# Refining a minibinder against an ACT domain-containing protein

The target is an ACT domain-containing protein from unclassified Hyphomicrobiales.

Target sequence: MAELVVKIDNDDAPSGVHSPVAAFKVAEDYGLTLEAIHPESADPNLARWFHVSTSDTQKLQMIADVLRNVPGVSAAYIKPSAELP

Starting binder: MSEETVEELFRHLEYELDKLRRRGGSERKVRRIRRRALRLLEGAENEDEAWYIIFLAWDEVEREIAEQ

Predicted structure:
Amino acid sequence: MAELVVKIDNDDAPSGVHSPVAAFKVAEDYGLTLEAIHPESADPNLARWFHVSTSDTQKLQMIADVLRNVPGVSAAYIKPSAELP
Amino acid sequence: MSEETVEELFRHLEYELDKLRRRGGSERKVRRIRRRALRLLEGAENEDEAWYIIFLAWDEVEREIAEQ
Repeated sequence: MAELVVKIDNDDAPSGVHSPVAAFKVAEDYGLTLEAIHPESADPNLARWFHVSTSDTQKLQMIADVLRNVPGVSAAYIKPSAELP
Repeated sequence: MSEETVEELFRHLEYELDKLRRRGGSERKVRRIRRRALRLLEGAENEDEAWYIIFLAWDEVEREIAEQ
């Protein structure tokens, strides 16, 4: 099981006003539904972060790379297991 | 790597540490995780390293919360 974390920048960025929708659509094309990491928070910085967990990890790096190129997405990373030494 | 990125990453970790504290987590453990993450972030040379450092700390906090 792996977790993809996506940071979607602002809603009033220079040209990327519709970025959250584009990132969600790209993820849905791969069968992934991005969810807010902090859905209960009104903090604008916390609200910019989304995630999804999946057992289908083979495509996940490719999906992260695709998302990094979506307008408005400033980061897309796979969260590693914390069982490392 | 921009200070804004580091600040945002650390804010997420602070939020998770606060959840651990509210769930009865040890203050010693909270401070240890926080301090280790800060030390490692000082040495990070790029955004990828900063994300990795924070992700490891996040995962540790999530495990501690689950053990409460």

None of these binders has been made or tested; all structures and binding effects are computed predictions.

## 1. L9→A + R11→E

Should the binder carry L9→A + R11→E, its predicted affinity will fall. These replacements trim a hydrophobic side chain and reverse a charge in helix 1. Neither design has a reliable placement on the target, so contacts cannot explain the loss. The starting binder remains the incumbent, the best design so far.

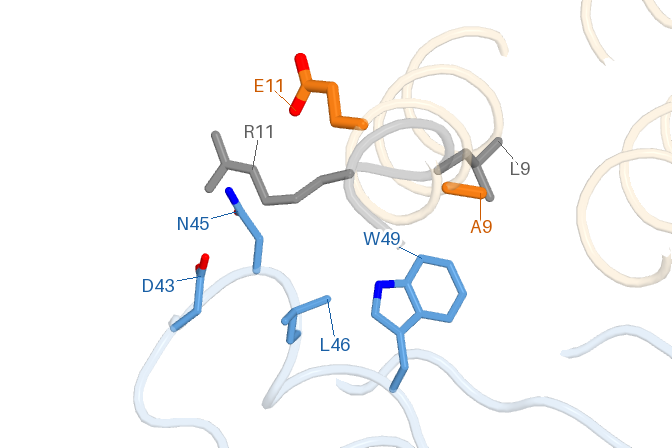
L9→A + R11→E near target D43, N45, L46 and W49, with old side chains gray, new ones orange and target residues blue. These views use one predicted model apiece and draw its polar contacts as dashes; some don't hold up in repeat predictions, and the text doesn't count them.

## 2. F55→H + L56→N + E62→Q

Under F55→H + L56→N + E62→Q, interaction with the target is predicted to be disfavoured. Helix 3 loses a charge and two hydrophobic side chains, perhaps leaving less surface suited to burial, though the binding mode remains uncertain.

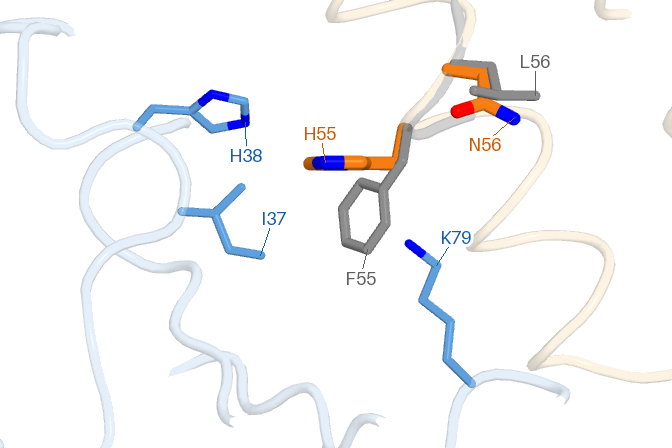
F55→H + L56→N near target I37, H38 and K79, with the old binder superimposed on the new pose.

## 3. R11→I + Y15→F + F55→A

The binder with R11→I + Y15→F + F55→A is expected to underperform the incumbent. Helix 1 becomes more hydrophobic while helix 3 loses an aromatic ring. There are no dependable contacts to interpret.

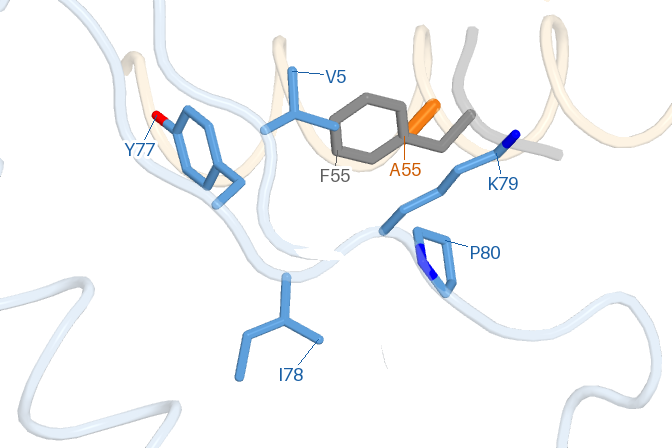
F55→A near target V5, Y77, K79 and P80.

## 4. E8→R + D48→I

Introducing E8→R + D48→I impairs predicted binding. Helices 1 and 3 each lose an acidic residue, and the binder still finds no definite position.

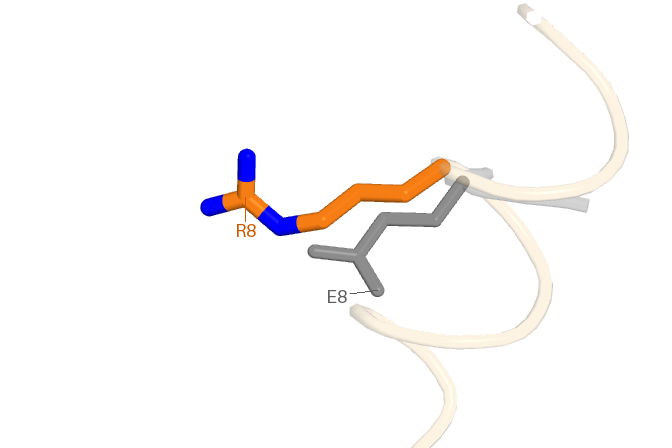
E8→R, with the old binder superimposed on the new pose and no target residue near enough to draw.

## 5. R11→T + D48→I

The R11→T + D48→I variant is predicted to engage the target less strongly than the incumbent. Pairing the same isoleucine with a small, neutral residue in helix 1 also leaves docking unresolved.

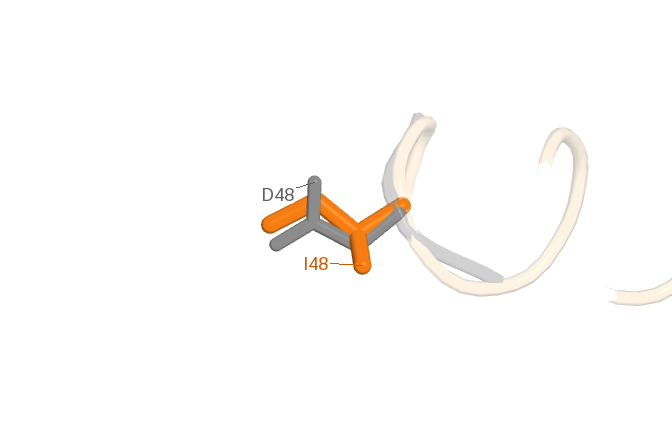
D48→I, with the old binder superimposed on the new pose and no target residue near enough to draw.

## 6. L56→F + E62→K

Carrying L56→F + E62→K, the binder is impaired in modelled binding. Helix 3 gains bulk and positive charge, but without a trustworthy complex the cause is unclear.

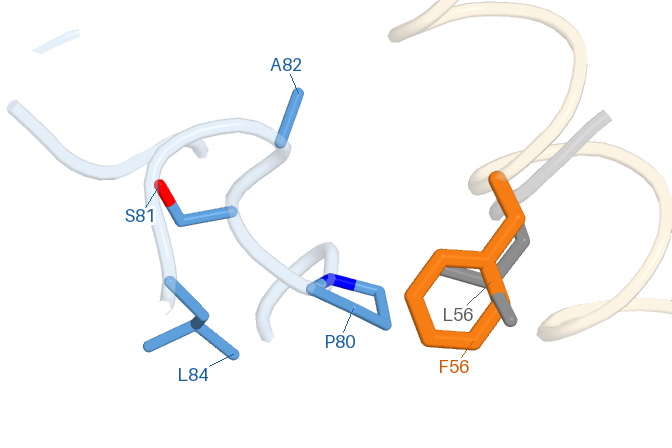
L56→F near target P80, S81, A82 and L84.

## 7. H12→A + E47→D + Y52→G

Should the binder carry H12→A + E47→D + Y52→G, its expected affinity will drop. Two rings disappear, an acid shortens, and glycine may loosen helix 3. Placement remains uncertain, and the starting binder stays the incumbent.

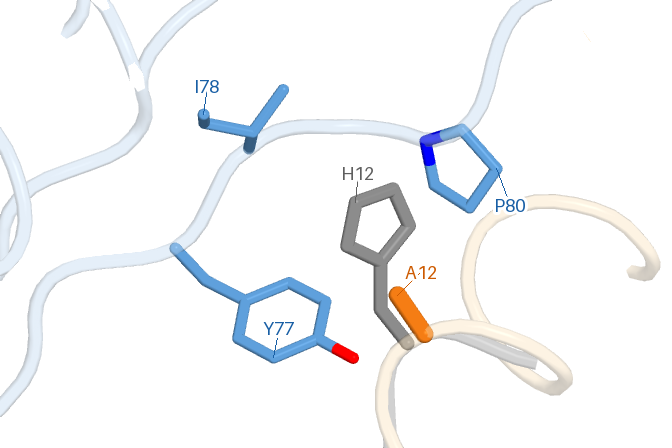
H12→A near target Y77, I78 and P80, with the old binder superimposed on the new pose.

## 8. F55→N + W58→Y + D59→L

Under F55→N + W58→Y + D59→L, modelled interaction is disfavoured. Helix 3 sheds aromatic surface and trades an acid for leucine, again without interpretable contacts.

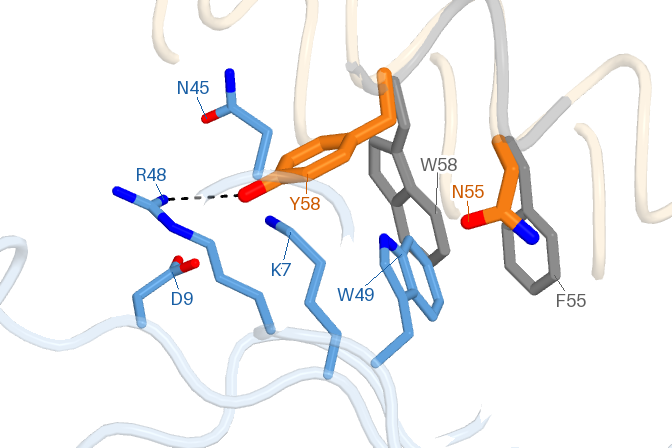
F55→N + W58→Y near target K7, N45, R48 and W49, with the old binder superimposed on the new pose.

## 9. E16→W + D48→P + D59→S

The binder with E16→W + D48→P + D59→S is predicted to outbind the incumbent by a wide margin, and replaces it. A well-defined complex now appears. In helix 1, W16 rests against target I37 and H38. In helix 3, P48 meets target Y77, while S59 hydrogen-bonds to target K79 and the backbone of target P80.

Removing three acids may make this face easier to bury, with tryptophan adding a broad packing surface. No single replacement can take the credit.

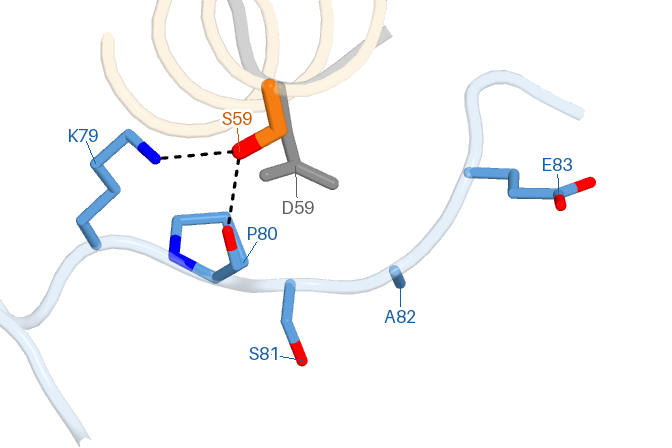
D59→S near target K79, P80, S81 and A82.

## 10. W16→E + P48→N + S59→D

Introducing W16→E + P48→N + S59→D greatly impairs predicted binding. The defined complex disappears, including the packing against target I37, H38 and Y77 and the bonds to target K79 and P80. This nearly restores the starting sequence, supporting the previous trio's value without separating its members.

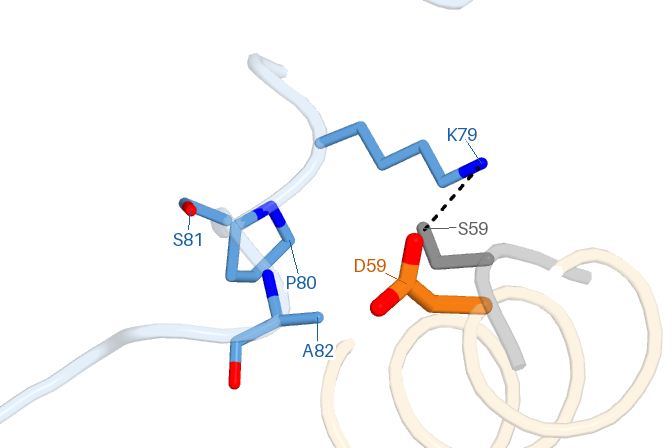
S59→D near target K79, P80, S81 and A82.

## 11. H12→Y + Y52→F

The H12→Y + Y52→F variant is predicted to engage the target far less strongly than the incumbent. Binder H12 normally nestles among target H38, L46 and W49, hydrogen-bonding to H38, W49 and the N45 backbone. Binder Y52 lies against target P80. The variant has no reliable placement: tyrosine may crowd position 12, or the hydroxyl at 52 may matter in a way the contacts do not reveal.

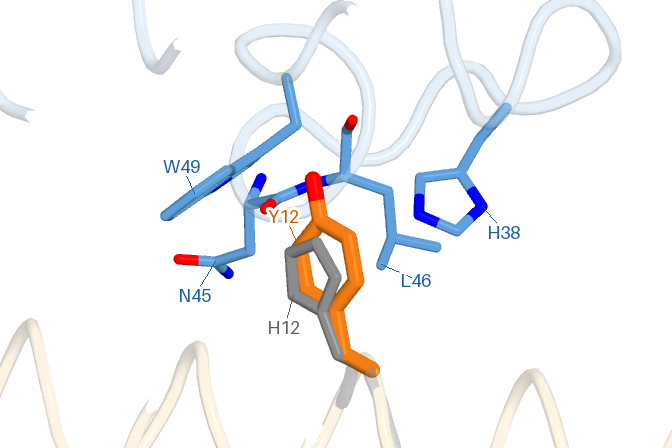
H12→Y near target H38, N45, L46 and W49, with the variant superimposed on the earlier pose.

## 12. E8→D + H12→F

Carrying E8→D + H12→F, the binder is improved in predicted binding and becomes the incumbent. F12 gives up histidine's hydrogen bonds and sits against target I37, H38 and W49. The shorter D8 keeps a salt bridge to target K7 but loses its contacts with target R48, N45 and W49. Nearby, binder W16 gains a hydrogen bond to target H38, and binder Y15 shifts from target E40 to S41.

A nonpolar ring may suit this largely aromatic patch well enough to offset the lost polar contacts, although neither replacement is isolated.

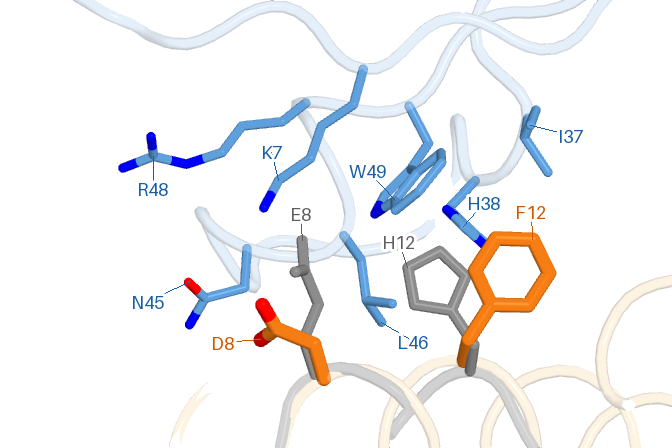
E8→D + H12→F near target K7, I37, H38 and W49.

## 13. Y52→F + F55→Y + W58→Q

Should the binder carry Y52→F + F55→Y + W58→Q, its predicted affinity will fall sharply. In the incumbent, Y52 touches target P80; F55 lies against target V5, W49, Y77, K79 and P80; and W58 covers target V5, I37, H51 and K79. The variant no longer docks convincingly, plausibly because it brings polar groups to a hydrophobic patch. Y52→F, shared with variant 11, could also contribute.

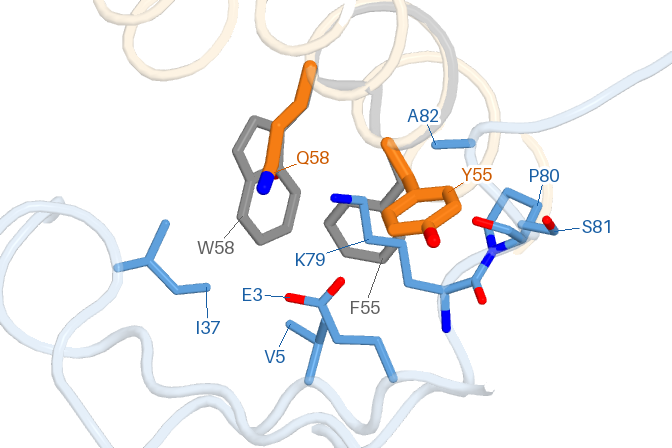
F55→Y + W58→Q near target V5, I37, K79 and P80, with the variant superimposed on the earlier pose.

## 14. F12→L + W58→E

Under F12→L + W58→E, predicted interaction is strongly disfavoured. Placement becomes uncertain once the rings facing target H38 and W49 (position 12) and target V5 and I37 (position 58) are gone. Leucine offers less flat surface, and glutamate is probably costly to bury.

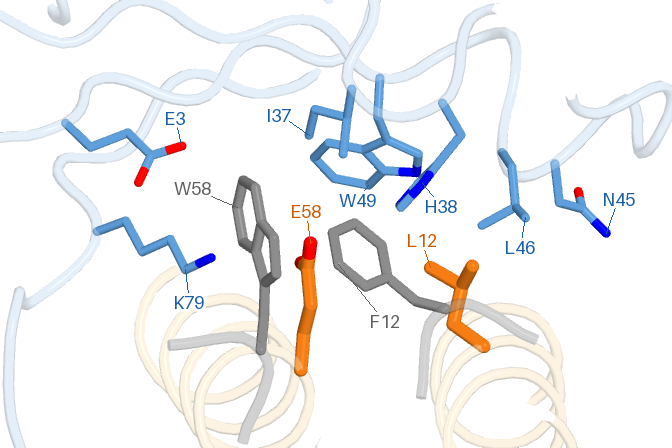
F12→L + W58→E near target E3, I37, H38, W49 and K79.

## 15. V6→Y + D8→S

The binder with V6→Y + D8→S is expected to far outbind the incumbent, and both replacements are kept. Position 8 exchanges its salt bridge with target K7 for packing and a hydrogen bond with target N45, which may suit a small, neutral partner. Position 6 makes no persistent target contact before or after. Binder F12, Y15 and W58 lose contact with target I37, S41 and H51, respectively, so contacts do not readily explain a gain this large.

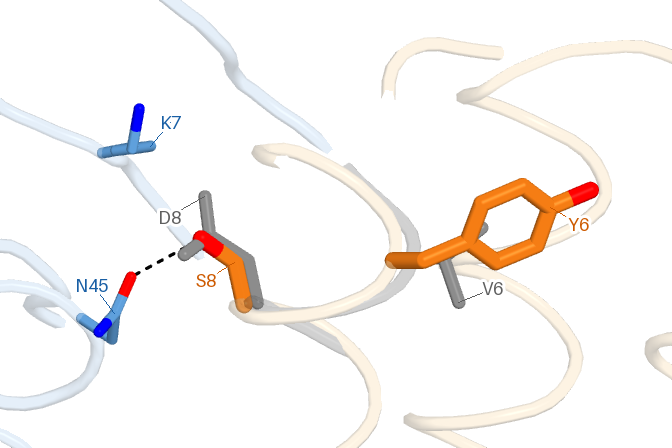
V6→Y + D8→S, shown with target K7 and N45.

## 16. S8→E + W16→E + E60→Y

Introducing S8→E + W16→E + E60→Y severely impairs modelled binding. Binder E8 leaves target N45 for a salt bridge with K7 and a hydrogen bond with W49. Binder E16 still hydrogen-bonds to target H38 but lacks tryptophan's packing. Position 60, previously just grazing target L84, now leans on A82. Binder Y15 and S59 gain packing, but R36 and L40 release target P85, and L56 releases target A82. The new contacts apparently cannot repay these losses.

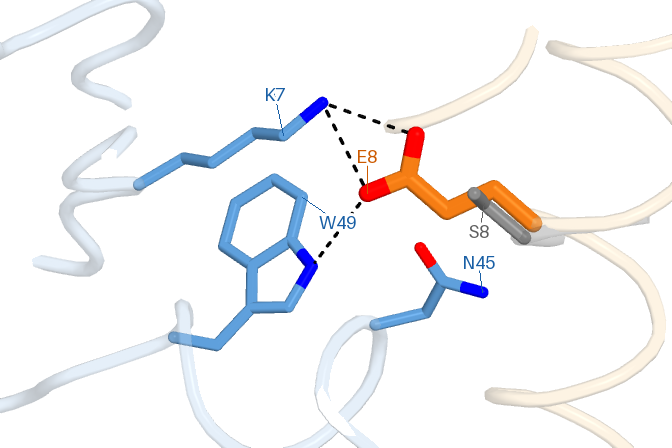
S8→E near target K7, N45 and W49.

## 17. F12→V + R36→K

The F12→V + R36→K variant is predicted to engage the target much less strongly than the incumbent. Where F12 spans target H38, L46 and W49, valine reaches only L46. In helix 2, K36 keeps arginine's contacts with target L84 but loses the backbone bond to P85. Binder W16 also loses its hydrogen bond to target H38, while binder Y15 gains contact with target E40. Both replacements plausibly sacrifice useful reach.

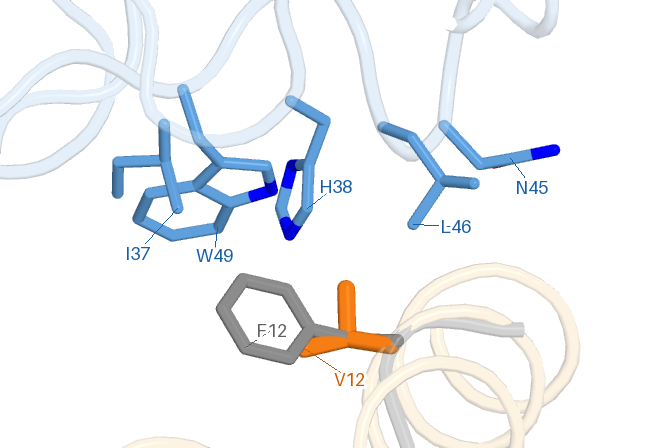
F12→V near target H38, L46 and W49.

## The best design and what the target wants

Variant 15 is the best overall, with far better predicted binding than the start. It carries V6→Y + E8→S + H12→F + E16→W + D48→P + D59→S.

Final binder: MSEETYESLFRFLEYWLDKLRRRGGSERKVRRIRRRALRLLEGAENEPEAWYIIFLAWSEVEREIAEQ

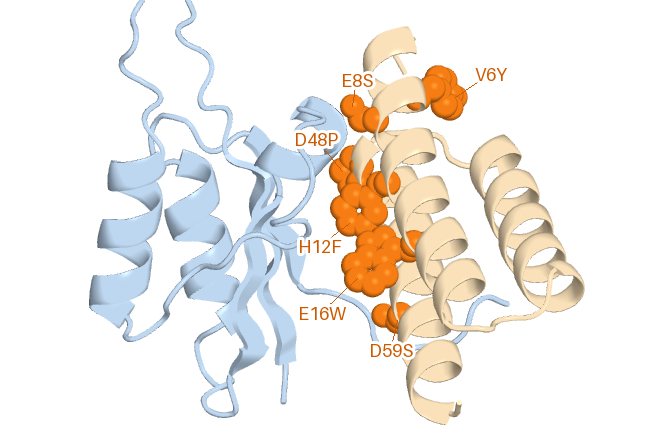
The final complex, with the target pale blue, the binder pale orange and side chains that differ from the start as orange spheres.

Because replacements always come in groups, individual preferences are inferences. The predictions favour an aromatic binder face: F12, Y15 and W16 around target H38, L46 and W49, and W51, Y52, F55 and W58 across target V5, I37, W49, Y77 and P80. Hydrophobic binder L40 and L56 extend this face along the target's terminal loop.

Around it, they favour small, neutral hydrogen-bonding residues at binder positions 8 and 59, facing target N45 and the P80 backbone. The binder's long R36 and R63 reach the terminal loop's backbone, while its R11 and E62 form salt bridges with target D43 and K79, respectively. Binder Y6 and P48 accompany gains but have no clear role in the final interface.

The predictions argue against acids at binder positions 8, 16, 58 and 59, aliphatic residues at 12, and smaller or more polar side chains at 55 and 58. They also suggest caution with H12→Y, Y52→F and R36→K, however conservative these look.